Interviewer: How does the starting minibinder sit on its target, a death domain-containing protein from Amphimedon queenslandica?

Target sequence: MATPFVKESKRHQPLKIFDLDKILTLLKRHRFSSHRYYDLGLDLGLHSHTLHDIENKYYGDADRCLRECLIAWLLQRDSVMRGGPTYDALIQALRKMGANAVADGIEEDSKE

Starting design: QSLRAFISQFSLAQKRRIIKALIEELKELVKRGGGEKFKAKDIKAIIEKYKNNPDELIYNLFEYAKKRGLKYLDDNLQMEIIRQYAQ

Modelled complex:
Amino acid sequence: MATPFVKESKRHQPLKIFDLDKILTLLKRHRFSSHRYYDLGLDLGLHSHTLHDIENKYYGDADRCLRECLIAWLLQRDSVMRGGPTYDALIQALRKMGANAVADGIEEDSKE
Amino acid sequence: QSLRAFISQFSLAQKRRIIKALIEELKELVKRGGGEKFKAKDIKAIIEKYKNNPDELIYNLFEYAKKRGLKYLDDNLQMEIIRQYAQ
Repeated sequence: MATPFVKESKRHQPLKIFDLDKILTLLKRHRFSSHRYYDLGLDLGLHSHTLHDIENKYYGDADRCLRECLIAWLLQRDSVMRGGPTYDALIQALRKMGANAVADGIEEDSKE
Repeated sequence: QSLRAFISQFSLAQKRRIIKALIEELKELVKRGGGEKFKAKDIKAIIEKYKNNPDELIYNLFEYAKKRGLKYLDDNLQMEIIRQYAQ
């Protein structure tokens, strides 16, 4: 039986660095706490070394640390992500860290 | 080290890839914003003004992005994006 062709959804479209502002807006809209940047970065596939450098450089500025984590992710600095950065990868990372309400909100917003 | 000097070190083929990627990103921002924040006519004017100077085209596409609201695009981040798009 032939598998039906499924059109690519926005959830699986590659994200690029110019998407950063929208990603930060969605996280803020759905009340993601910037202080959780380290756990999010780990679940997005960033190495602990990368996250430690961000934390040390911008210590005390959780919003900046979150932004720098997302920059590192979108530019694939630690590039072990299969399929690259996508909203699906973000949603799955949020669920893995237990931020299910944030993930649900972003999942709903990414449906168009 | 100046951003222009950094850009000048790439081959023409690399600069063309960088320009293509930048234009695609800016066109997506025009589409997403309904033409309010980023405007197709501004991008076209920058391309026309600098079409024969790839270095200035790259520089001014980033300057446009920063001016219209992507202020997080400092020189270090631009250099990193340029390296990635040059590949």

Designer: Every structure and binding effect here is computed rather than measured. The binder surrounds target Phe18 with Glu25, Leu26 and Leu29 from helix 2, Phe62 from helix 4, and loop residues Leu70 and Leu73. Binder Tyr72 hydrogen-bonds to the backbone of target Ile17, while helix 5 lies against the target's Ile17, Ile71, Leu75 and Arg77. This design is our first baseline.

Interviewer: What do the binder mutations E25M and R32E do in helix 2?

Designer: Together they are predicted to strengthen binding, and this variant becomes the baseline. Met25 still lies against target Lys16 and Phe18, now with a nonpolar side chain that may suit the ring better. Position 32 trades a salt bridge to target Asp19 for one to target Lys22, although Asp19 remains close enough to repel it. Either mutation could be responsible.

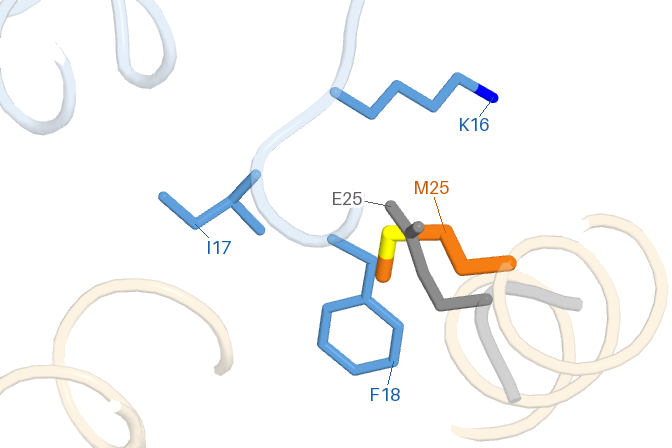
E25M is shown with the old side chain gray, the new one orange, and target Lys16, Ile17 and Phe18 blue. In every panel, a dashed line is a polar contact in that particular model; the text goes by what most predictions agree on, which may be fewer bonds.

Interviewer: What about L26F, in the same helix?

Designer: It is predicted to weaken binding greatly. Leucine rests against target Phe18, whereas phenylalanine finds no lasting contact, perhaps because it is too bulky. A new salt bridge from binder Lys37 to target Asp21 does not compensate.

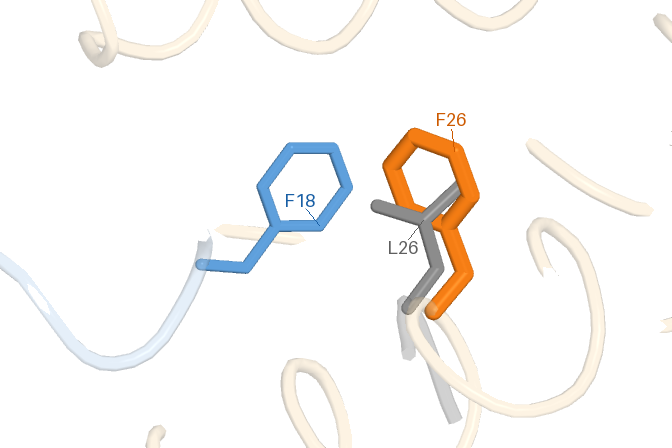
L26F is shown beside target Phe18.

Interviewer: And L77A with I81V, in helix 5?

Designer: The pair is predicted to impair binding severely. Ala77 only grazes target Ile71, though Val81 still meets target Ile17. Binder Tyr72 loses its backbone hydrogen bond and exchanges target Leu20 for Arg67, so the smaller side chains may let the interface shift.

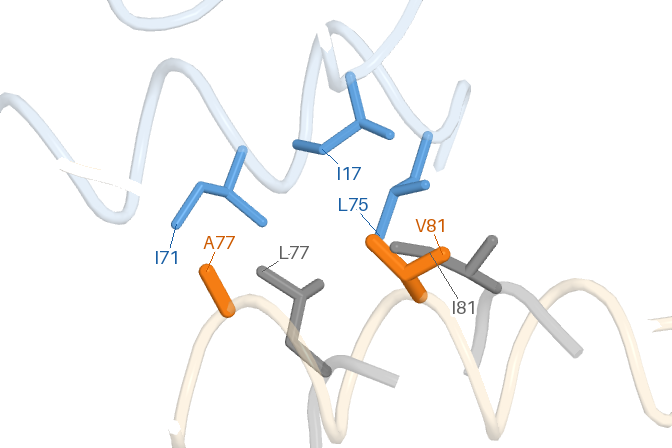
I81V and L77A appear with target Ile17, Ile71 and Leu75.

Interviewer: How does E80K with I81F fare?

Designer: This variant is predicted to diminish binding sharply, and it cannot be placed reliably on the target. Lysine puts a positive charge where Glu80 pairs with target Arg77, and phenylalanine may crowd target Ile17, but both explanations are inferences.

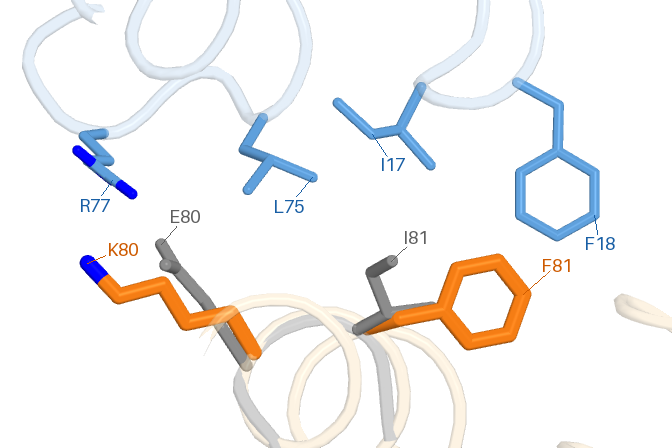
E80K and I81F are overlaid on the baseline pose, with target Ile17, Phe18, Leu75 and Arg77.

Interviewer: Suppose I81F comes with M25I instead?

Designer: That too is predicted to weaken binding greatly, with no dependable placement. The shared I81F is a suspect, but branched isoleucine might also fit target Lys16 and Phe18 less well than flexible methionine.

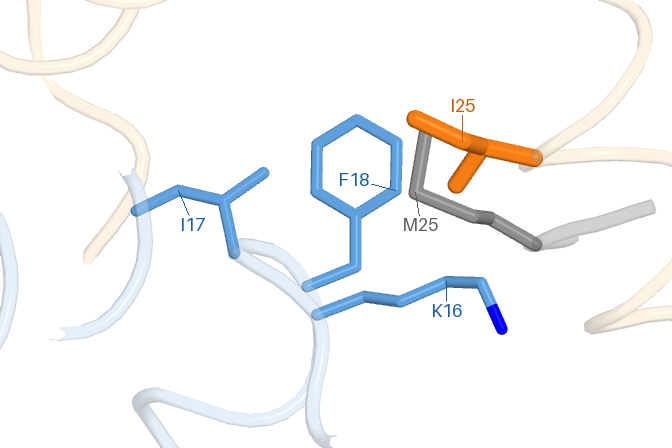
M25I is drawn with target Lys16, Ile17 and Phe18.

Interviewer: What happens with L77V and E80V?

Designer: They are predicted to impair binding heavily, leaving the binder's position uncertain. Valine cannot form Glu80's salt bridge to target Arg77, may fall short of target Ile71 from position 77, and generally suits helices poorly.

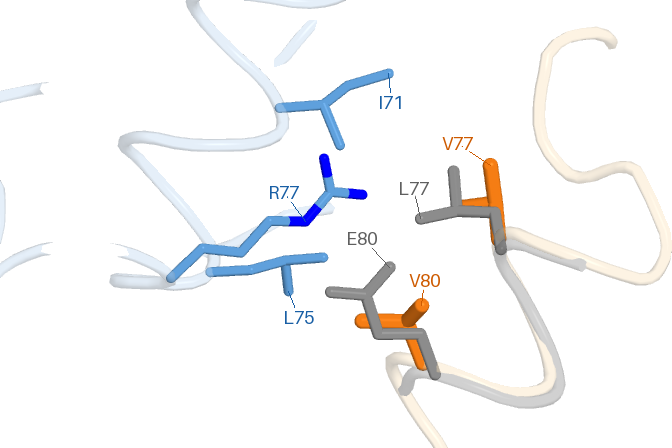
L77V and E80V are overlaid on the baseline pose, with target Ile71, Leu75 and Arg77.

Interviewer: And M25E with Q78H?

Designer: The combination is predicted to diminish binding. Binder Glu25 and Lys37 gain salt bridges to target Lys16 and Asp21, but binder Leu26 and Ala65 lose touch with target Phe18. Position 78, in helix 5, has no stable contact either way.

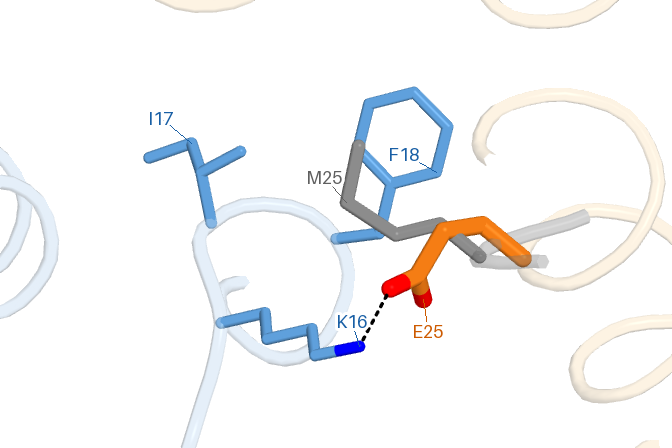
M25E appears beside target Lys16, Ile17 and Phe18.

Interviewer: What if M25E is paired with D42E, in helix 3?

Designer: Again the variant is predicted to weaken binding. The same salt bridges appear and the same packing goes, while binder Tyr72 adds contact with target Ile17. Position 42 stays off the interface, so the repetition suggests that enclosing target Phe18 matters more than those charge pairs.

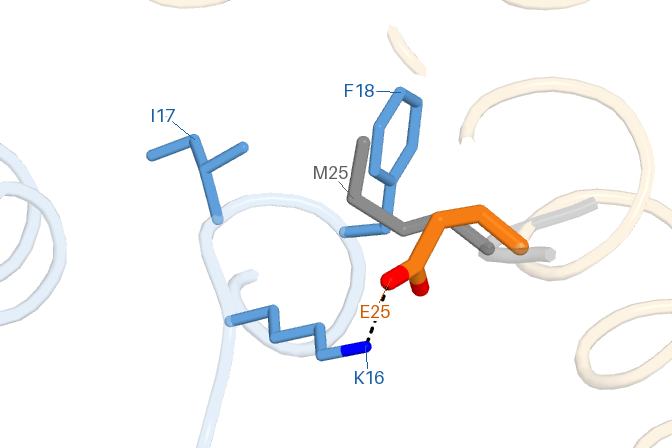
This variant's M25E is shown with target Lys16, Ile17 and Phe18.

Interviewer: How about L26G with the loop mutation Y72W?

Designer: Together they are predicted to impair binding. Tryptophan spreads across the target's Ile17, Phe18, Leu20, Asp21 and Arg67, hydrogen-bonding to Asp21 instead of the Ile17 backbone. Glycine gives up leucine's contact with target Phe18 and may loosen helix 2, so tryptophan's own effect is unclear.

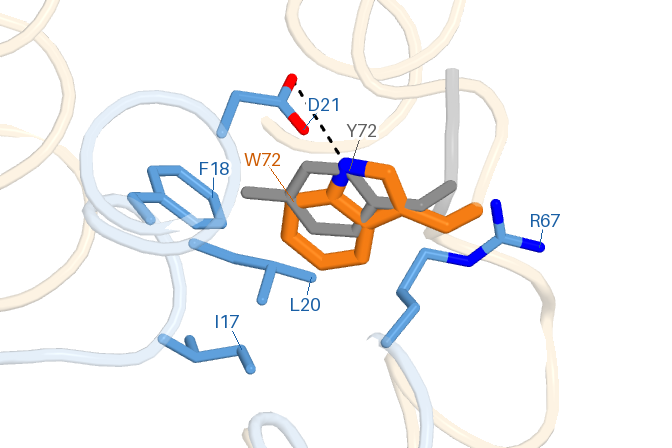
Y72W is drawn among target Ile17, Phe18, Leu20, Asp21 and Arg67.

Interviewer: What do L22F and L29F do in helix 2?

Designer: They are predicted to diminish binding markedly. Both rings reach target Phe18, but binder Leu26 and Ala65 lose it, and binder Tyr72 loses its backbone hydrogen bond. Although binder Leu77 gains contact with target Ile17, the added bulk seems to disrupt the fit.

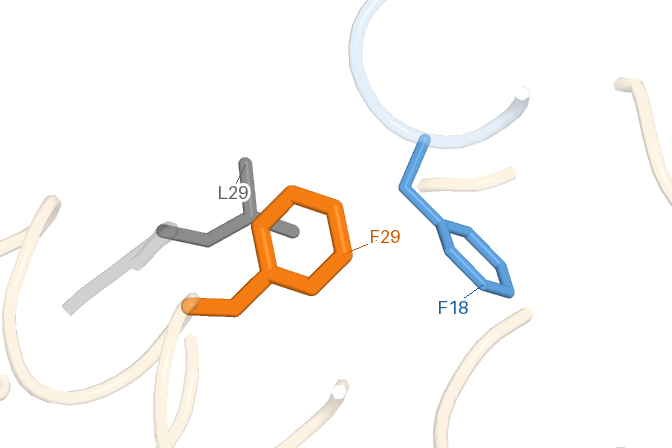
L29F appears next to target Phe18.

Interviewer: And E24K with K31S, also in helix 2?

Designer: Predicted binding is about the same, so the baseline stays. Neither original residue engages the target steadily, and the like charge that Lys24 brings near target Lys16 appears tolerated.

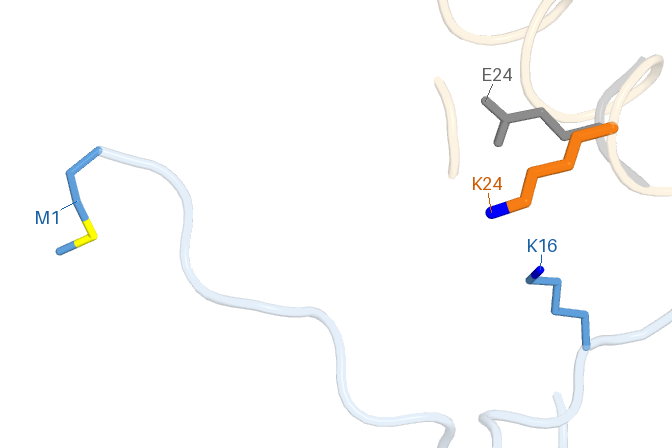
E24K is shown with target Met1 and Lys16.

Interviewer: What about L22I?

Designer: It is predicted to leave binding essentially unchanged and is not kept. Isoleucine sits against target Phe18, which leucine only brushes, but the added contact brings no evident benefit.

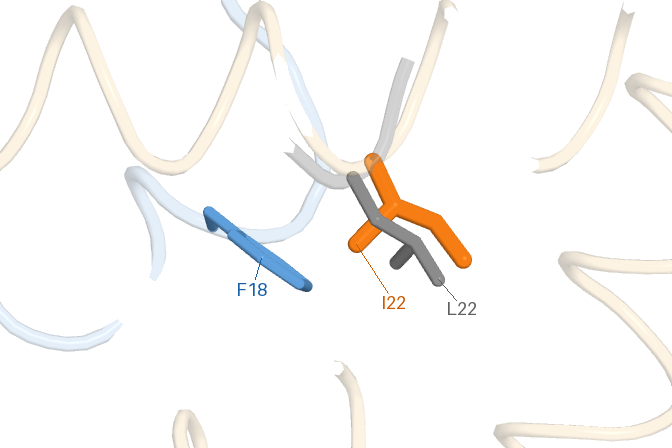
L22I is drawn beside target Phe18.

Interviewer: And K31H?

Designer: No real change in binding is predicted, and the baseline stands. Neither side chain holds a contact with the target.

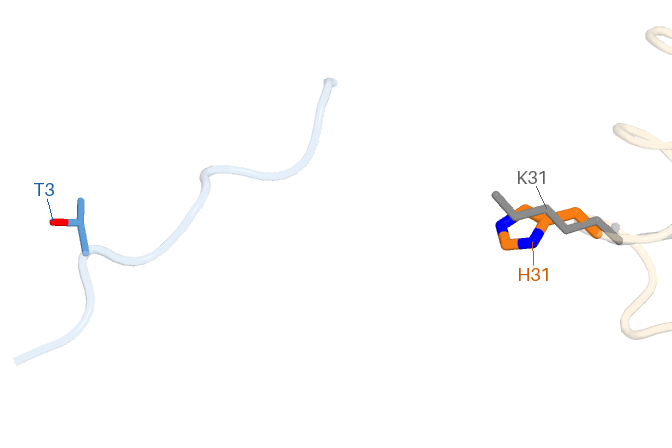
K31H appears with target Thr3.

Interviewer: What does Y85S do in helix 5?

Designer: It is predicted to weaken binding. Tyrosine only skims target Lys16 and serine has no regular partner, so the contacts do not really explain the loss.

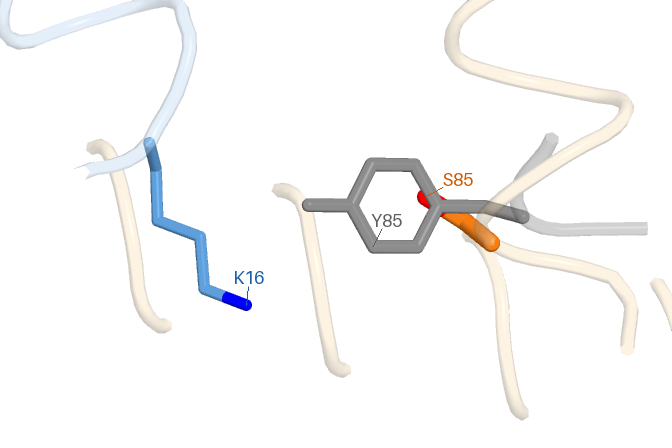
Y85S is shown with target Lys16.

Interviewer: How does I18V with Q84F turn out?

Designer: This variant is predicted to boost binding and becomes the baseline. In helix 5, glutamine's hydrogen bond to the backbone of target Leu75 gives way to a ring lying against target Leu75 and Gln76, plausibly burying more nonpolar surface. Binder position 18, in helix 2, has no stable target contact either way, though it could contribute indirectly.

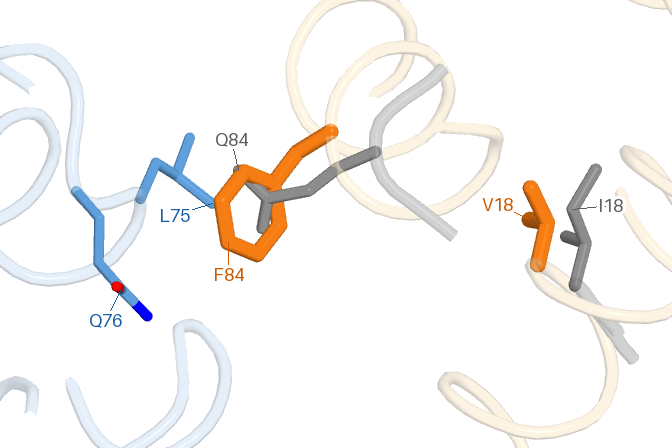
Q84F and I18V are drawn with target Leu75 and Gln76.

Interviewer: What about I81Y?

Designer: On its own, it is predicted to impair binding severely. Isoleucine fits against target Ile17, whereas the tyrosine variant has no trustworthy placement. Along with both I81F variants, this suggests there is too little room for a ring.

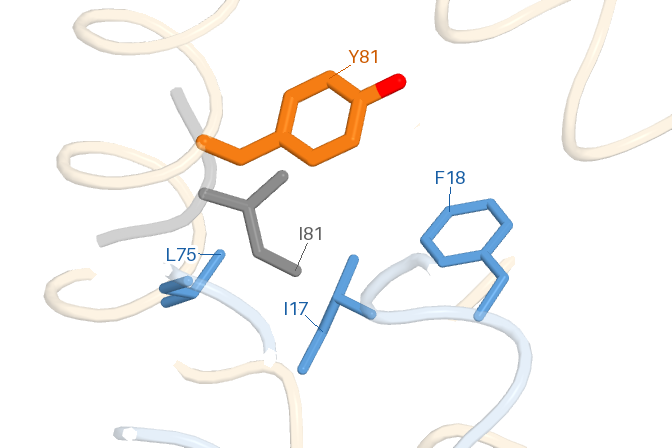
I81Y appears with target Ile17, Phe18 and Leu75.

Interviewer: And L77K?

Designer: That mutation is predicted to improve binding and is kept. Lysine's long carbon chain preserves leucine's contact with target Ile71, while its charged tip adds a salt bridge to target Glu68. Alanine and valine offer neither that reach nor that charge. Binder Tyr85 also settles against target Ile17 and hydrogen-bonds to its backbone.

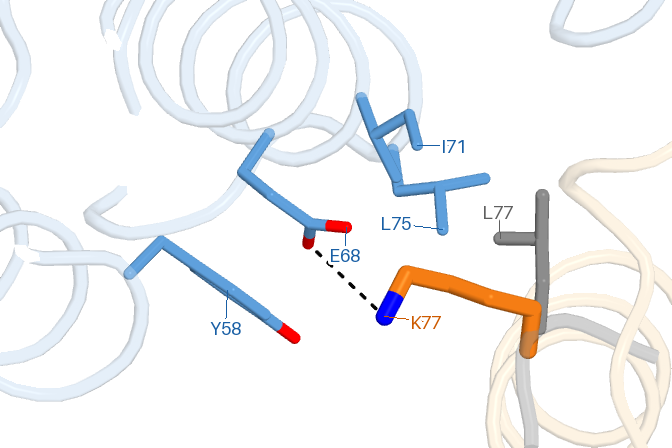
L77K is shown among target Tyr58, Glu68, Ile71 and Leu75.

Interviewer: Which design is best overall?

Designer: The one carrying I18V, E25M, R32E, L77K and Q84F, which together are predicted to strengthen binding greatly over the start, with a confidently modelled interface.

Final design: QSLRAFISQFSLAQKRRVIKALIEMLKELVKEGGGEKFKAKDIKAIIEKYKNNPDELIYNLFEYAKKRGLKYLDDNKQMEIIRFYAQ

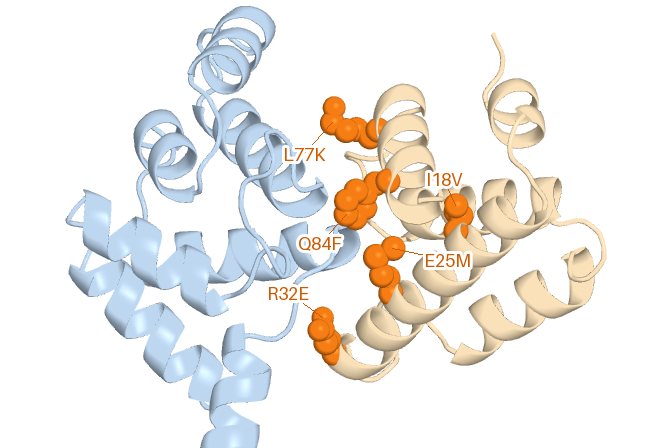
The whole final complex shows the target pale blue, the binder pale orange, and side chains that differ from the start as orange spheres.

Interviewer: So what does this target want from a binder?

Designer: The predictions favor a snug nonpolar pocket around target Phe18, built from the binder's Leu22, Met25, Leu26, Leu29, Ala65, Leu70 and Leu73. Beside it, binder Tyr72 and Tyr85 hydrogen-bond to the backbone of target Ile17, and binder Glu32 pairs with target Lys22. Along helix 5, they favor a long, positive side chain at 77 to span target Ile71 and Glu68, isoleucine at 81, and probably an aromatic ring at 84 against target Leu75.

They argue against aromatic rings at binder positions 26 and 81, and against serine at 85. Paired mutations also caution against glutamate at 25, enlarging 22 and 29, shrinking 26 or 77, and replacing Glu80. Binder positions 24 and 31 appear tolerant. Above all, the predictions favor preserving the pocket, since no variant that gains contacts at its expense comes out ahead.